# Fitting a minibinder to the nucleoside-triphosphatase THEP1

On this face of THEP1, where helices meet strands, oily side chains lie among charged and polar ones. A binder has to cover the first kind without burying the second unpartnered. Every structure and outcome here comes from computer prediction, and none from a laboratory measurement.

The target: MKILITGRPGVGKTTLIKKLSRLLQNAGGFYTEEMREGEKRIGFKIITLDGEEGILARTDLPSPYRVGKYYVNLKDLEEIGVRSLERAFQEKDLIIVDEIGKMELLSRKFREVVEKIFDSEKDVIATIKKSSDPFVEKIKNRNDVVIFELNEKNRNSLLNEILSVLKFNRGEKQ

The starting binder, which has 65 residues: STEREYRLILKEIKLNLERARNTKDKDFKKMYLQAAKIFLVLADKRGFNTPEIKRLKKEYERLAQ

Predicted structure:
Amino acid sequence: MKILITGRPGVGKTTLIKKLSRLLQNAGGFYTEEMREGEKRIGFKIITLDGEEGILARTDLPSPYRVGKYYVNLKDLEEIGVRSLERAFQEKDLIIVDEIGKMELLSRKFREVVEKIFDSEKDVIATIKKSSDPFVEKIKNRNDVVIFELNEKNRNSLLNEILSVLKFNRGEKQ
Amino acid sequence: STEREYRLILKEIKLNLERARNTKDKDFKKMYLQAAKIFLVLADKRGFNTPEIKRLKKEYERLAQ
Repeated sequence: MKILITGRPGVGKTTLIKKLSRLLQNAGGFYTEEMREGEKRIGFKIITLDGEEGILARTDLPSPYRVGKYYVNLKDLEEIGVRSLERAFQEKDLIIVDEIGKMELLSRKFREVVEKIFDSEKDVIATIKKSSDPFVEKIKNRNDVVIFELNEKNRNSLLNEILSVLKFNRGEKQ
Repeated sequence: STEREYRLILKEIKLNLERARNTKDKDFKKMYLQAAKIFLVLADKRGFNTPEIKRLKKEYERLAQ
């Protein structure tokens, strides 16, 4: 199953991903979280499901790769993030990708591993922003992809629907 | 068993389409339609191509317009 979760910034997509990762067995990949100094957001970190951490982007990072005010750490994205997806592809039944976004799409290795994962029989939960990126549109247009929009009203119902489908498909209800 | 799996998939499709038909909230309707679609995708992956699945797929398409 290929599940995409979309929604407005700050609606709780990463929170939903973290809940799913704790409730579903044999999952791998990574999610992202904000980095803050006080109330000021200074970047984003990569957190793999097996406990590795890296830097996705920061305002004060010396990098030629930039999205808005953030400089992107392609090295950590590829050596921690992409590698966690490659490990999950080999070792896990479920692959989590939070997020397929502008920063991550700067990496060719990231695009290639995501295509490989979506072309496979693996179960996938990925988050996306509302975007017109050609790579994201290609994924959204796959016949085996189902897109859910997360909002404050449906948060618990959506969690339960995704759990029900994935536990059924993976035989965890036995 | 394949028969048990078929019955469960069929039940989930029907339930979610019924919920989608009966809700006034556009966000919940969209969510129920996507839930029905996911079980229709499962039915395709399992090779379930019965008259009932075809009928439910047409109902999905009508409600999703």

The starting binder finds no convincing placement on the target and serves as the first running best. Every swap is made in the binder.

## 1. L42I and R46L

Would L42I and R46L, both in the second helix, hurt how this binder sticks? Yes, they are predicted to hurt. One swap moves a side-chain branch closer to the backbone, and the other trades a positive charge for an oily group. Neither design docks reliably, so contacts cannot explain the drop. The start remains the running best.

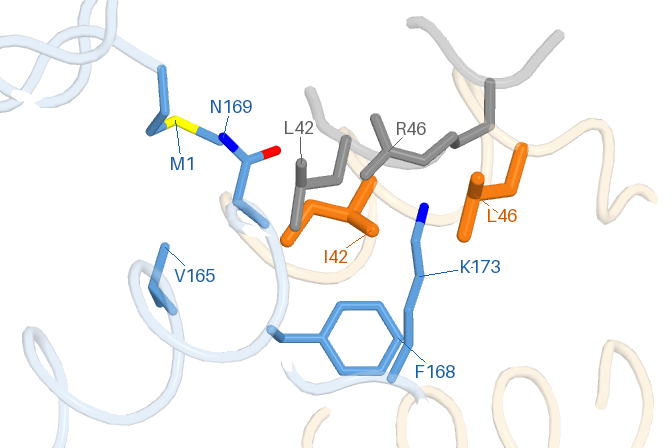
L42I and R46L near target Met1, Val165, Phe168 and Asn169, with old side chains gray, new ones orange and target residues blue. Here and below, any dashes link polar atoms that lie close in one sampled model; the discussion ignores those that don't recur across predictions.

## 2. E12M, A35L and I38A

Is the variant with E12M, A35L and I38A going to bind worse? No, the prediction is far better, and a definite pose appears. On the second helix, Leu35 lies against the target's Phe148 and Glu161, while Ala38 nestles against its Met1 and Val165. Met12, on the first helix, only grazes target Phe168.

Adding oily bulk at 35 while trimming it at 38 may let the helix lie flush, though no single swap can take the credit. All three carry forward into the new running best.

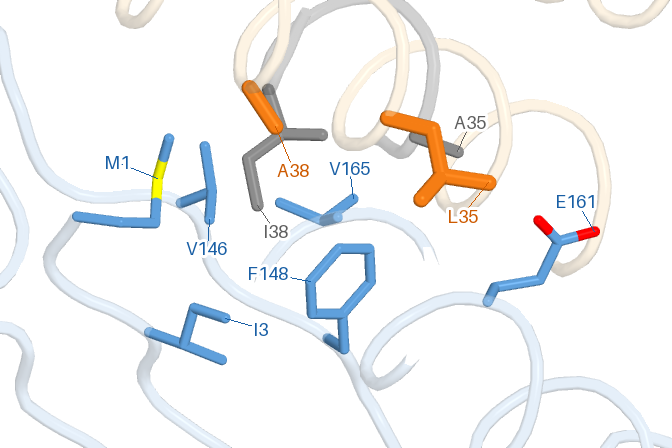
I38A and A35L beside target Met1, Phe148, Glu161 and Val165.

## 3. L8D and L42Y

Is the L8D and L42Y variant a stronger or weaker binder than the running best? Stronger, according to the prediction. Asp8, on the first helix, rests on target Phe168 as leucine did. Tyr42 keeps the old contacts with target Met1 and Asn169, extends to Val165 and Phe168, and hydrogen-bonds to the backbone of Val165.

A broad ring with a polar tip plausibly suits this mixed surface, although Asp8 may also contribute. Both swaps join the running best.

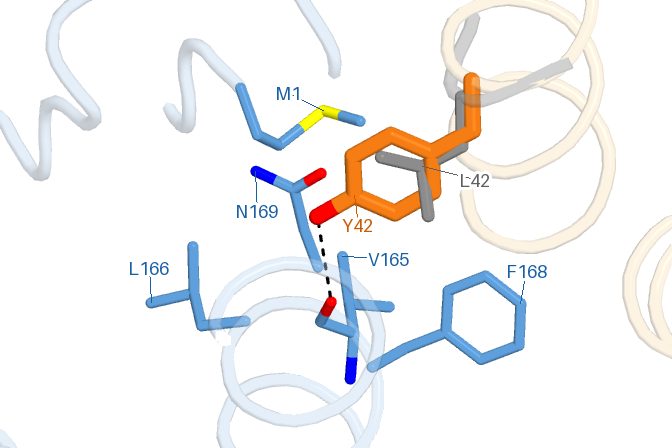
L42Y among target Met1, Val165, Phe168 and Asn169.

## 4. L35Q and Y42L

Does the L35Q and Y42L variant hold the target more tightly? Seemingly not; its predicted grip loosens sharply, and no dependable pose survives. Glutamine brings a polar amide to where Leu35 covered target Phe148, while Leu42 cannot make tyrosine's hydrogen bond. The binder has already docked with leucine at 42, so suspicion falls mainly on Gln35. Neither swap is kept.

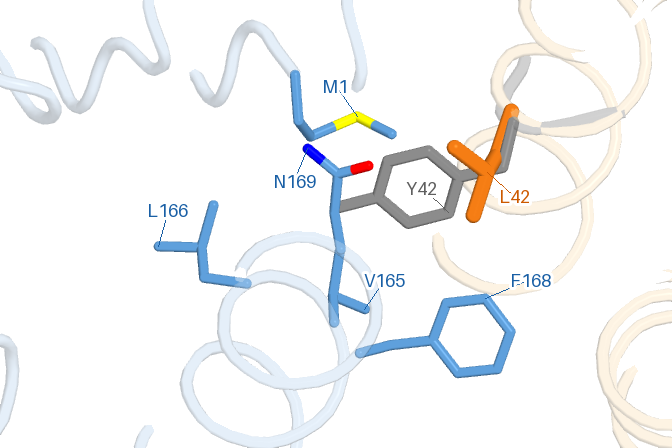
Y42L near target Met1, Val165, Phe168 and Asn169, with the variant laid onto the earlier design's pose.

## 5. L35Q, K37R and V41L

Would L35Q, K37R and V41L hurt binding? Yes, they are predicted to hurt badly, leaving the binder without a settled position. In the running best, Lys37 hydrogen-bonds to the backbone of target Val145 and leans on Val146, while Val41 meets target Met1 and Asp144.

Both replacements there are larger and could crowd the target. Still, Gln35 is common to this variant and the previous one, which makes it the likelier cause. The running best stands.

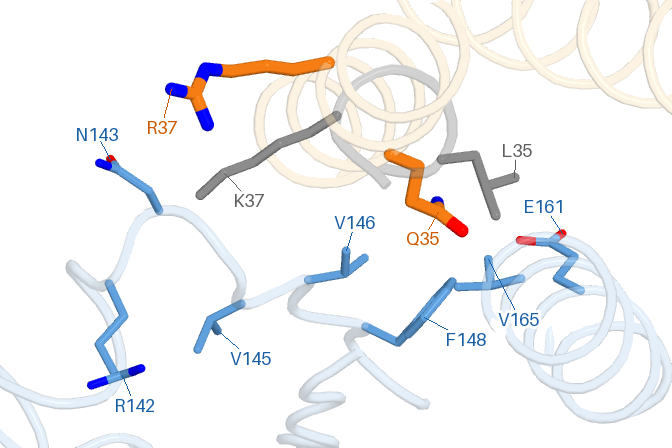
L35Q and K37R near target Val145, Val146, Phe148 and Glu161.

## 6. F28T and A38M

Is the F28T and A38M variant going to bind worse? Yes, far worse in the model. Phe28, early in the second helix, lies on target Lys153 and Asn154, whereas Thr28 makes no lasting contact. Met38 reaches beyond alanine's partners to target Ile3, Val146 and Phe148.

Yet binder Asp27 loses its salt bridge to Lys153, and Tyr42 loses its backbone hydrogen bond. The longer side chain may prop the helix away, or the missing ring may loosen one end. Both swaps are dropped.

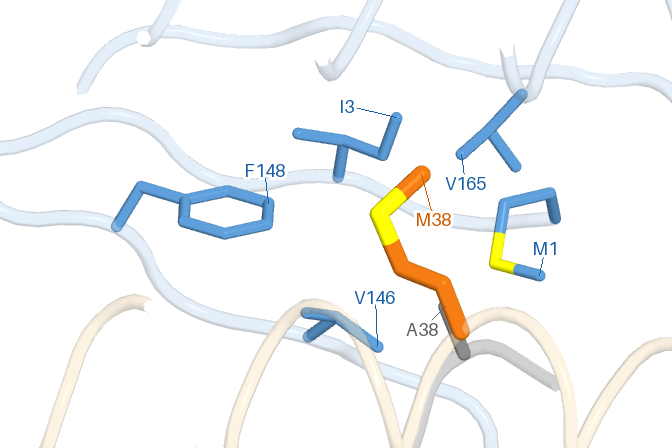
A38M among target Met1, Ile3, Val146, Phe148 and Val165.

## 7. R19I and Y42M

With R19I and Y42M, is the binder stronger or weaker? Neither; it is predicted to be about on par. Ile19, on the first helix, gives up arginine's salt bridge to target Glu161. Met42 touches the same residues as tyrosine but lacks its hydrogen bond.

Meanwhile, binder Lys45 pairs with target Asp144, and Arg46 bonds to the backbone of Asn169. These gains may offset the losses, but neither original bond looks indispensable. The running best keeps its place.

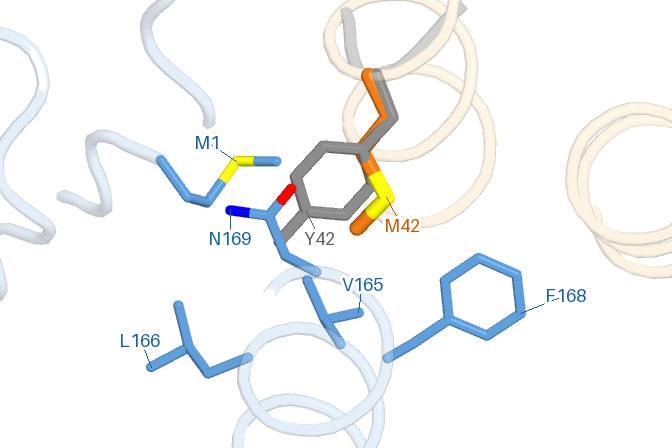
Y42M beside target Met1, Val165, Phe168 and Asn169.

## 8. Q34N and F39P

Does the Q34N and F39P variant hold on more tightly? Seemingly not; its modelled grip is much looser. The shorter Asn34 keeps glutamine's hydrogen bond to the backbone of target Ile147 but no longer packs against that residue. Phe39 covers target Val165 and Phe168, whereas Pro39 merely brushes Phe168.

Proline also lacks the backbone hydrogen that a helix needs, so it may distort the main binding helix. That seems the greater liability, though the swaps are not tested apart. Neither carries forward.

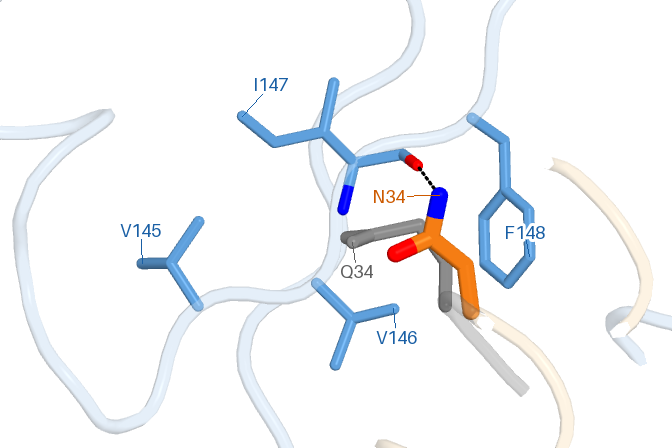
Q34N alongside target Val145, Val146, Ile147 and Phe148.

## 9. E5Y and K45E

Would E5Y and K45E hurt how the binder sticks? Yes, the predicted damage is large. Glu5, on the first helix, hardly reaches target Phe168, while Tyr5 settles against both Phe168 and Glu172. Lys45, though close to the target's positive Lys2, forms a salt bridge with its Glu121. Glu45 only skims target Met1.

Reversing the charge near an acidic partner probably costs more than any benefit from the new ring. The variant is set aside.

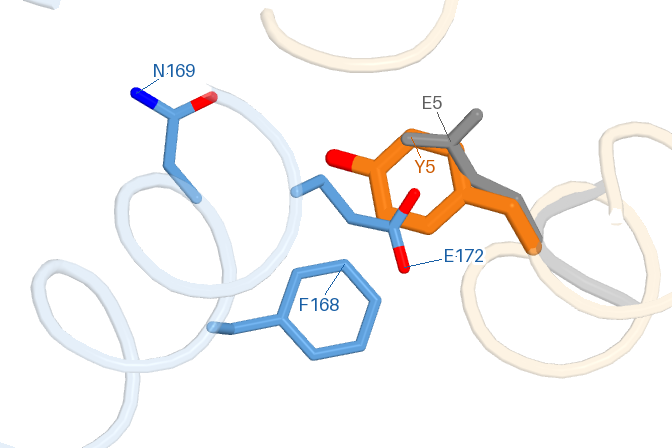
E5Y near target Phe168, Asn169 and Glu172.

## 10. L35Y and R46D

Is the L35Y and R46D variant going to bind worse? Yes, much worse by prediction. Tyr35 meets target Phe148 and Glu161 just as leucine does, but Asp46 loses arginine's hydrogen bond to target Asn169. Elsewhere, binder Arg19 parts from Glu161, and Met31 slips off Leu158.

The bulkier ring may displace its neighbours, or the short, acidic Asp46 may leave the helix end unmoored. The running best is unchanged.

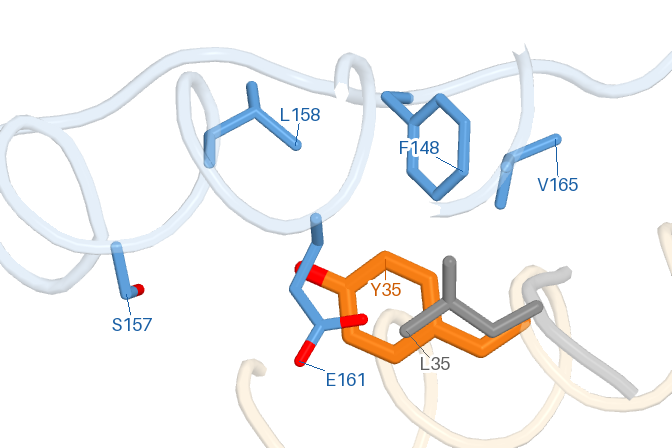
L35Y beside target Phe148, Leu158, Glu161 and Val165.

## 11. R19L, K37P and F39D

Do R19L, K37P and F39D make a stronger or weaker binder? A far weaker one, the model suggests, with no trustworthy pose. Leu19 cannot pair with target Glu161, although variant 7 tolerates that loss. Pro37 puts a helix breaker where lysine bonds to the target's strand, and Asp39 puts a charge where phenylalanine covers target Val165 and Phe168. Either could plausibly undo the interface. None of these swaps is kept.

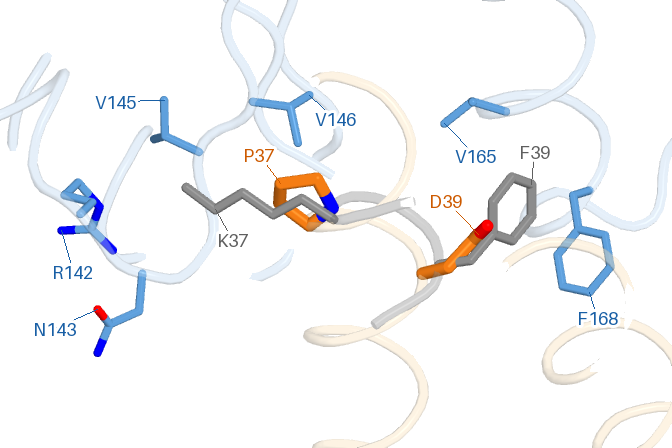
K37P and F39D near target Val145, Val146, Val165 and Phe168, with the variant laid onto the earlier design's pose.

## 12. L35A and Y42L

Does the L35A and Y42L variant grip more tightly? Seemingly not; its predicted hold loosens. Ala35 scarcely reaches leucine's partners, target Phe148 and Glu161. Leu42 retains target Phe168 and Asn169 but lets go of Met1 and Val165.

This variant differs from variant 4 only at position 35, and it still docks. A small nonpolar residue there thus seems less damaging than glutamine, perhaps because it buries no polar group. The running best stays.

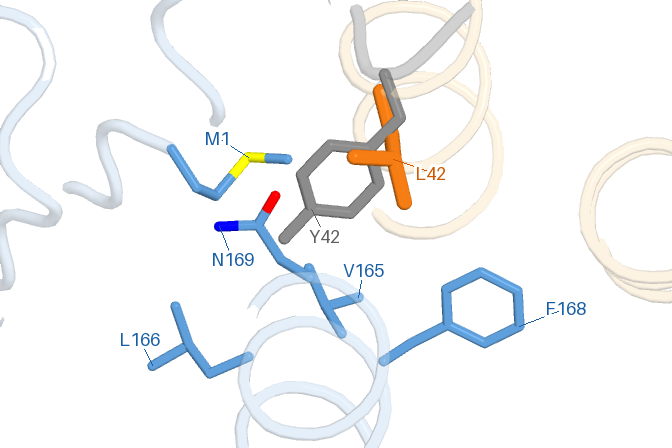
Y42L next to target Met1, Val165, Phe168 and Asn169.

## 13. A38W and V41S

Would A38W and V41S hurt binding? Yes, severely in the prediction, and the binder no longer docks convincingly. Tryptophan is probably too large for the space Ala38 occupies against target Met1 and Val165. Serine, meanwhile, removes the oily surface that Val41 offers to Met1. Crowding and lost packing could both contribute, and both swaps are discarded.

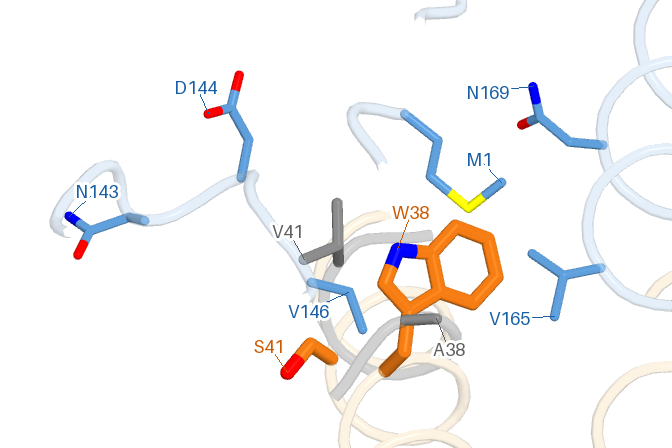
A38W and V41S near target Met1, Asp144, Val146 and Val165.

## 14. L35F, Y42S and R46D

Is the variant with L35F, Y42S and R46D going to bind worse? Yes, it is computed to be far worse. Phe35 adds target Leu158, Ile162 and Val165 to leucine's contacts. However, Ser42 replaces all of tyrosine's interactions with a hydrogen bond to target Asn169, Asp46 loses touch with the target, and binder Asp27 loses its salt bridge.

Both variants with a ring at 35 also carry R46D, so the rings themselves cannot be judged. Nothing carries forward.

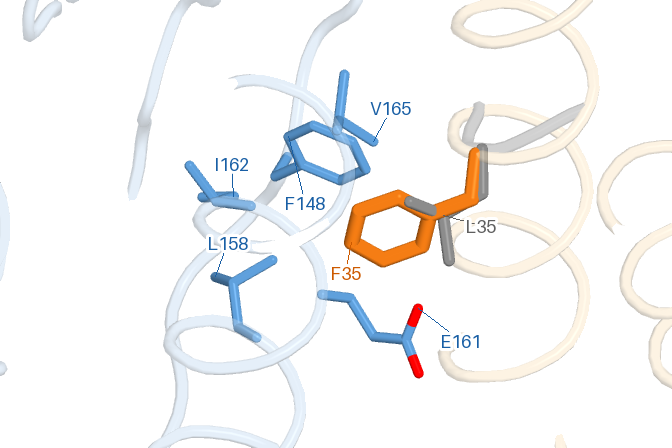
L35F among target Phe148, Leu158, Glu161, Ile162 and Val165.

## 15. F28H, M31W and Y42I

Is the F28H, M31W and Y42I variant stronger or weaker than the running best? Weaker, as modelled. His28 loses phenylalanine's contacts with target Lys153 and Asn154. Trp31 keeps methionine's partners, target Phe148 and Leu158, and spreads to Asn154, Ser157 and Glu161. Ile42 loses both the packing and the hydrogen bond with target Val165.

The salt bridges from binder Arg19 and Asp25 also vanish, so the large ring may gain contact at its neighbours' expense. The running best holds.

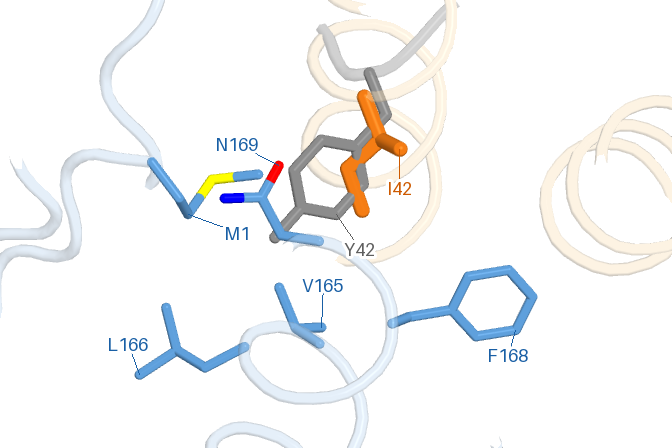
Y42I near target Met1, Val165, Phe168 and Asn169.

## 16. E5D and D27E

Does the E5D and D27E variant hold on more tightly? Seemingly not; its expected grip stays similar. Asp5 loses a faint contact with target Phe168. Glu27 keeps aspartate's hydrogen bond to target Asn151 and gives up the salt bridge to Lys153, but it also escapes the like charge of Glu149. The lost attraction and relieved repulsion may roughly cancel. The running best is retained.

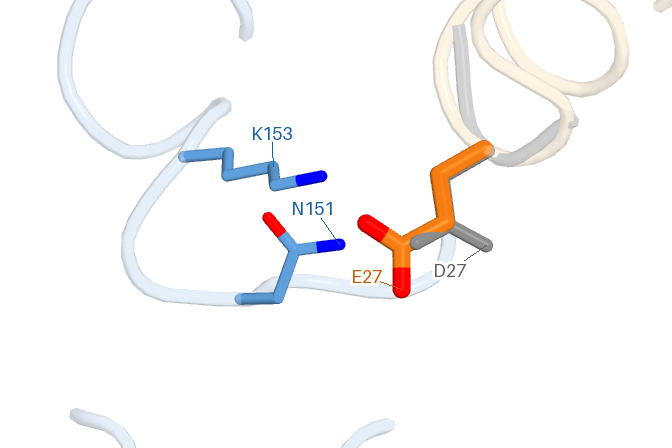
D27E beside target Asn151 and Lys153.

## 17. A38I and Y42L

Would A38I and Y42L hurt how this binder sticks? Yes, they are predicted to hurt. Ile38 adds target Ile3, Val146 and Phe148 to alanine's contacts, yet Leu42 keeps only Phe168 from tyrosine's, and binder Val41 leaves target Met1. Bulk at 38 may again hold the helix off the surface, although losing tyrosine could itself explain the drop. Neither swap is kept.

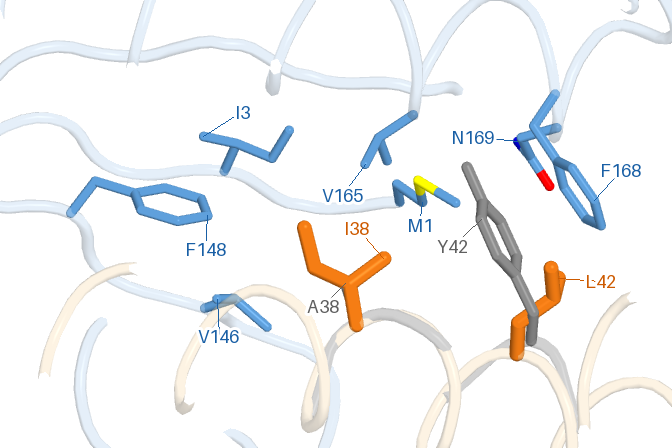
A38I and Y42L among target Met1, Val146, Phe148, Val165 and Phe168.

## What THEP1 asks of a binder

The best design overall is variant 3, which carries L8D, E12M, A35L, I38A and L42Y. It is predicted to bind far better than the start, with a confidently modelled interface.

Its sequence: STEREYRDILKMIKLNLERARNTKDKDFKKMYLQLAKAFLVYADKRGFNTPEIKRLKKEYERLAQ

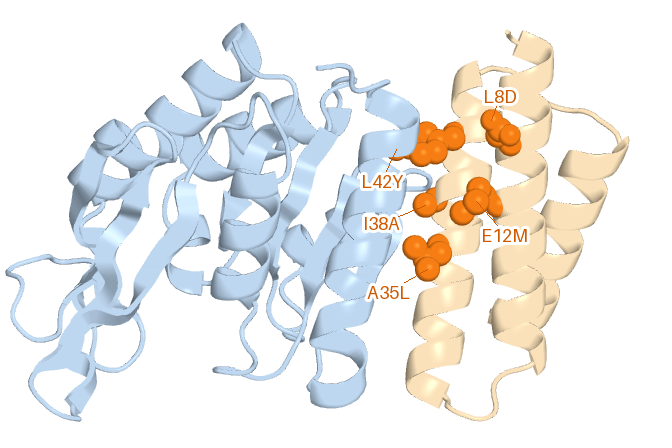
The whole final complex, with the target pale blue, the binder pale orange and side chains that differ from the start shown as orange spheres.

The predictions favor an unbroken second helix laid across the target's Met1, Phe148, Val165 and Phe168. Along it, they favor oily leucine at 35, small alanine at 38 and a far-reaching side chain at 42, either tyrosine or perhaps methionine. Binder Phe28, Met31, Phe39 and Val41 extend this packing.

Around that core, the favored design has binder Gln34 and Lys37 bonding to the target's strand backbone, Lys45 pairing with target Glu121, and Arg46 reaching Asn169. The salt bridges from binder positions 19 and 27 appear more negotiable.

The predictions disfavor variants with glutamine at 35, bulk at 38, proline within the second helix, or acids at 39, 45 and 46. Because these swaps all come with others, each warning is an inference. Overall, the predictions favor side chains that let the whole helix sit closely over those that merely touch more of the target.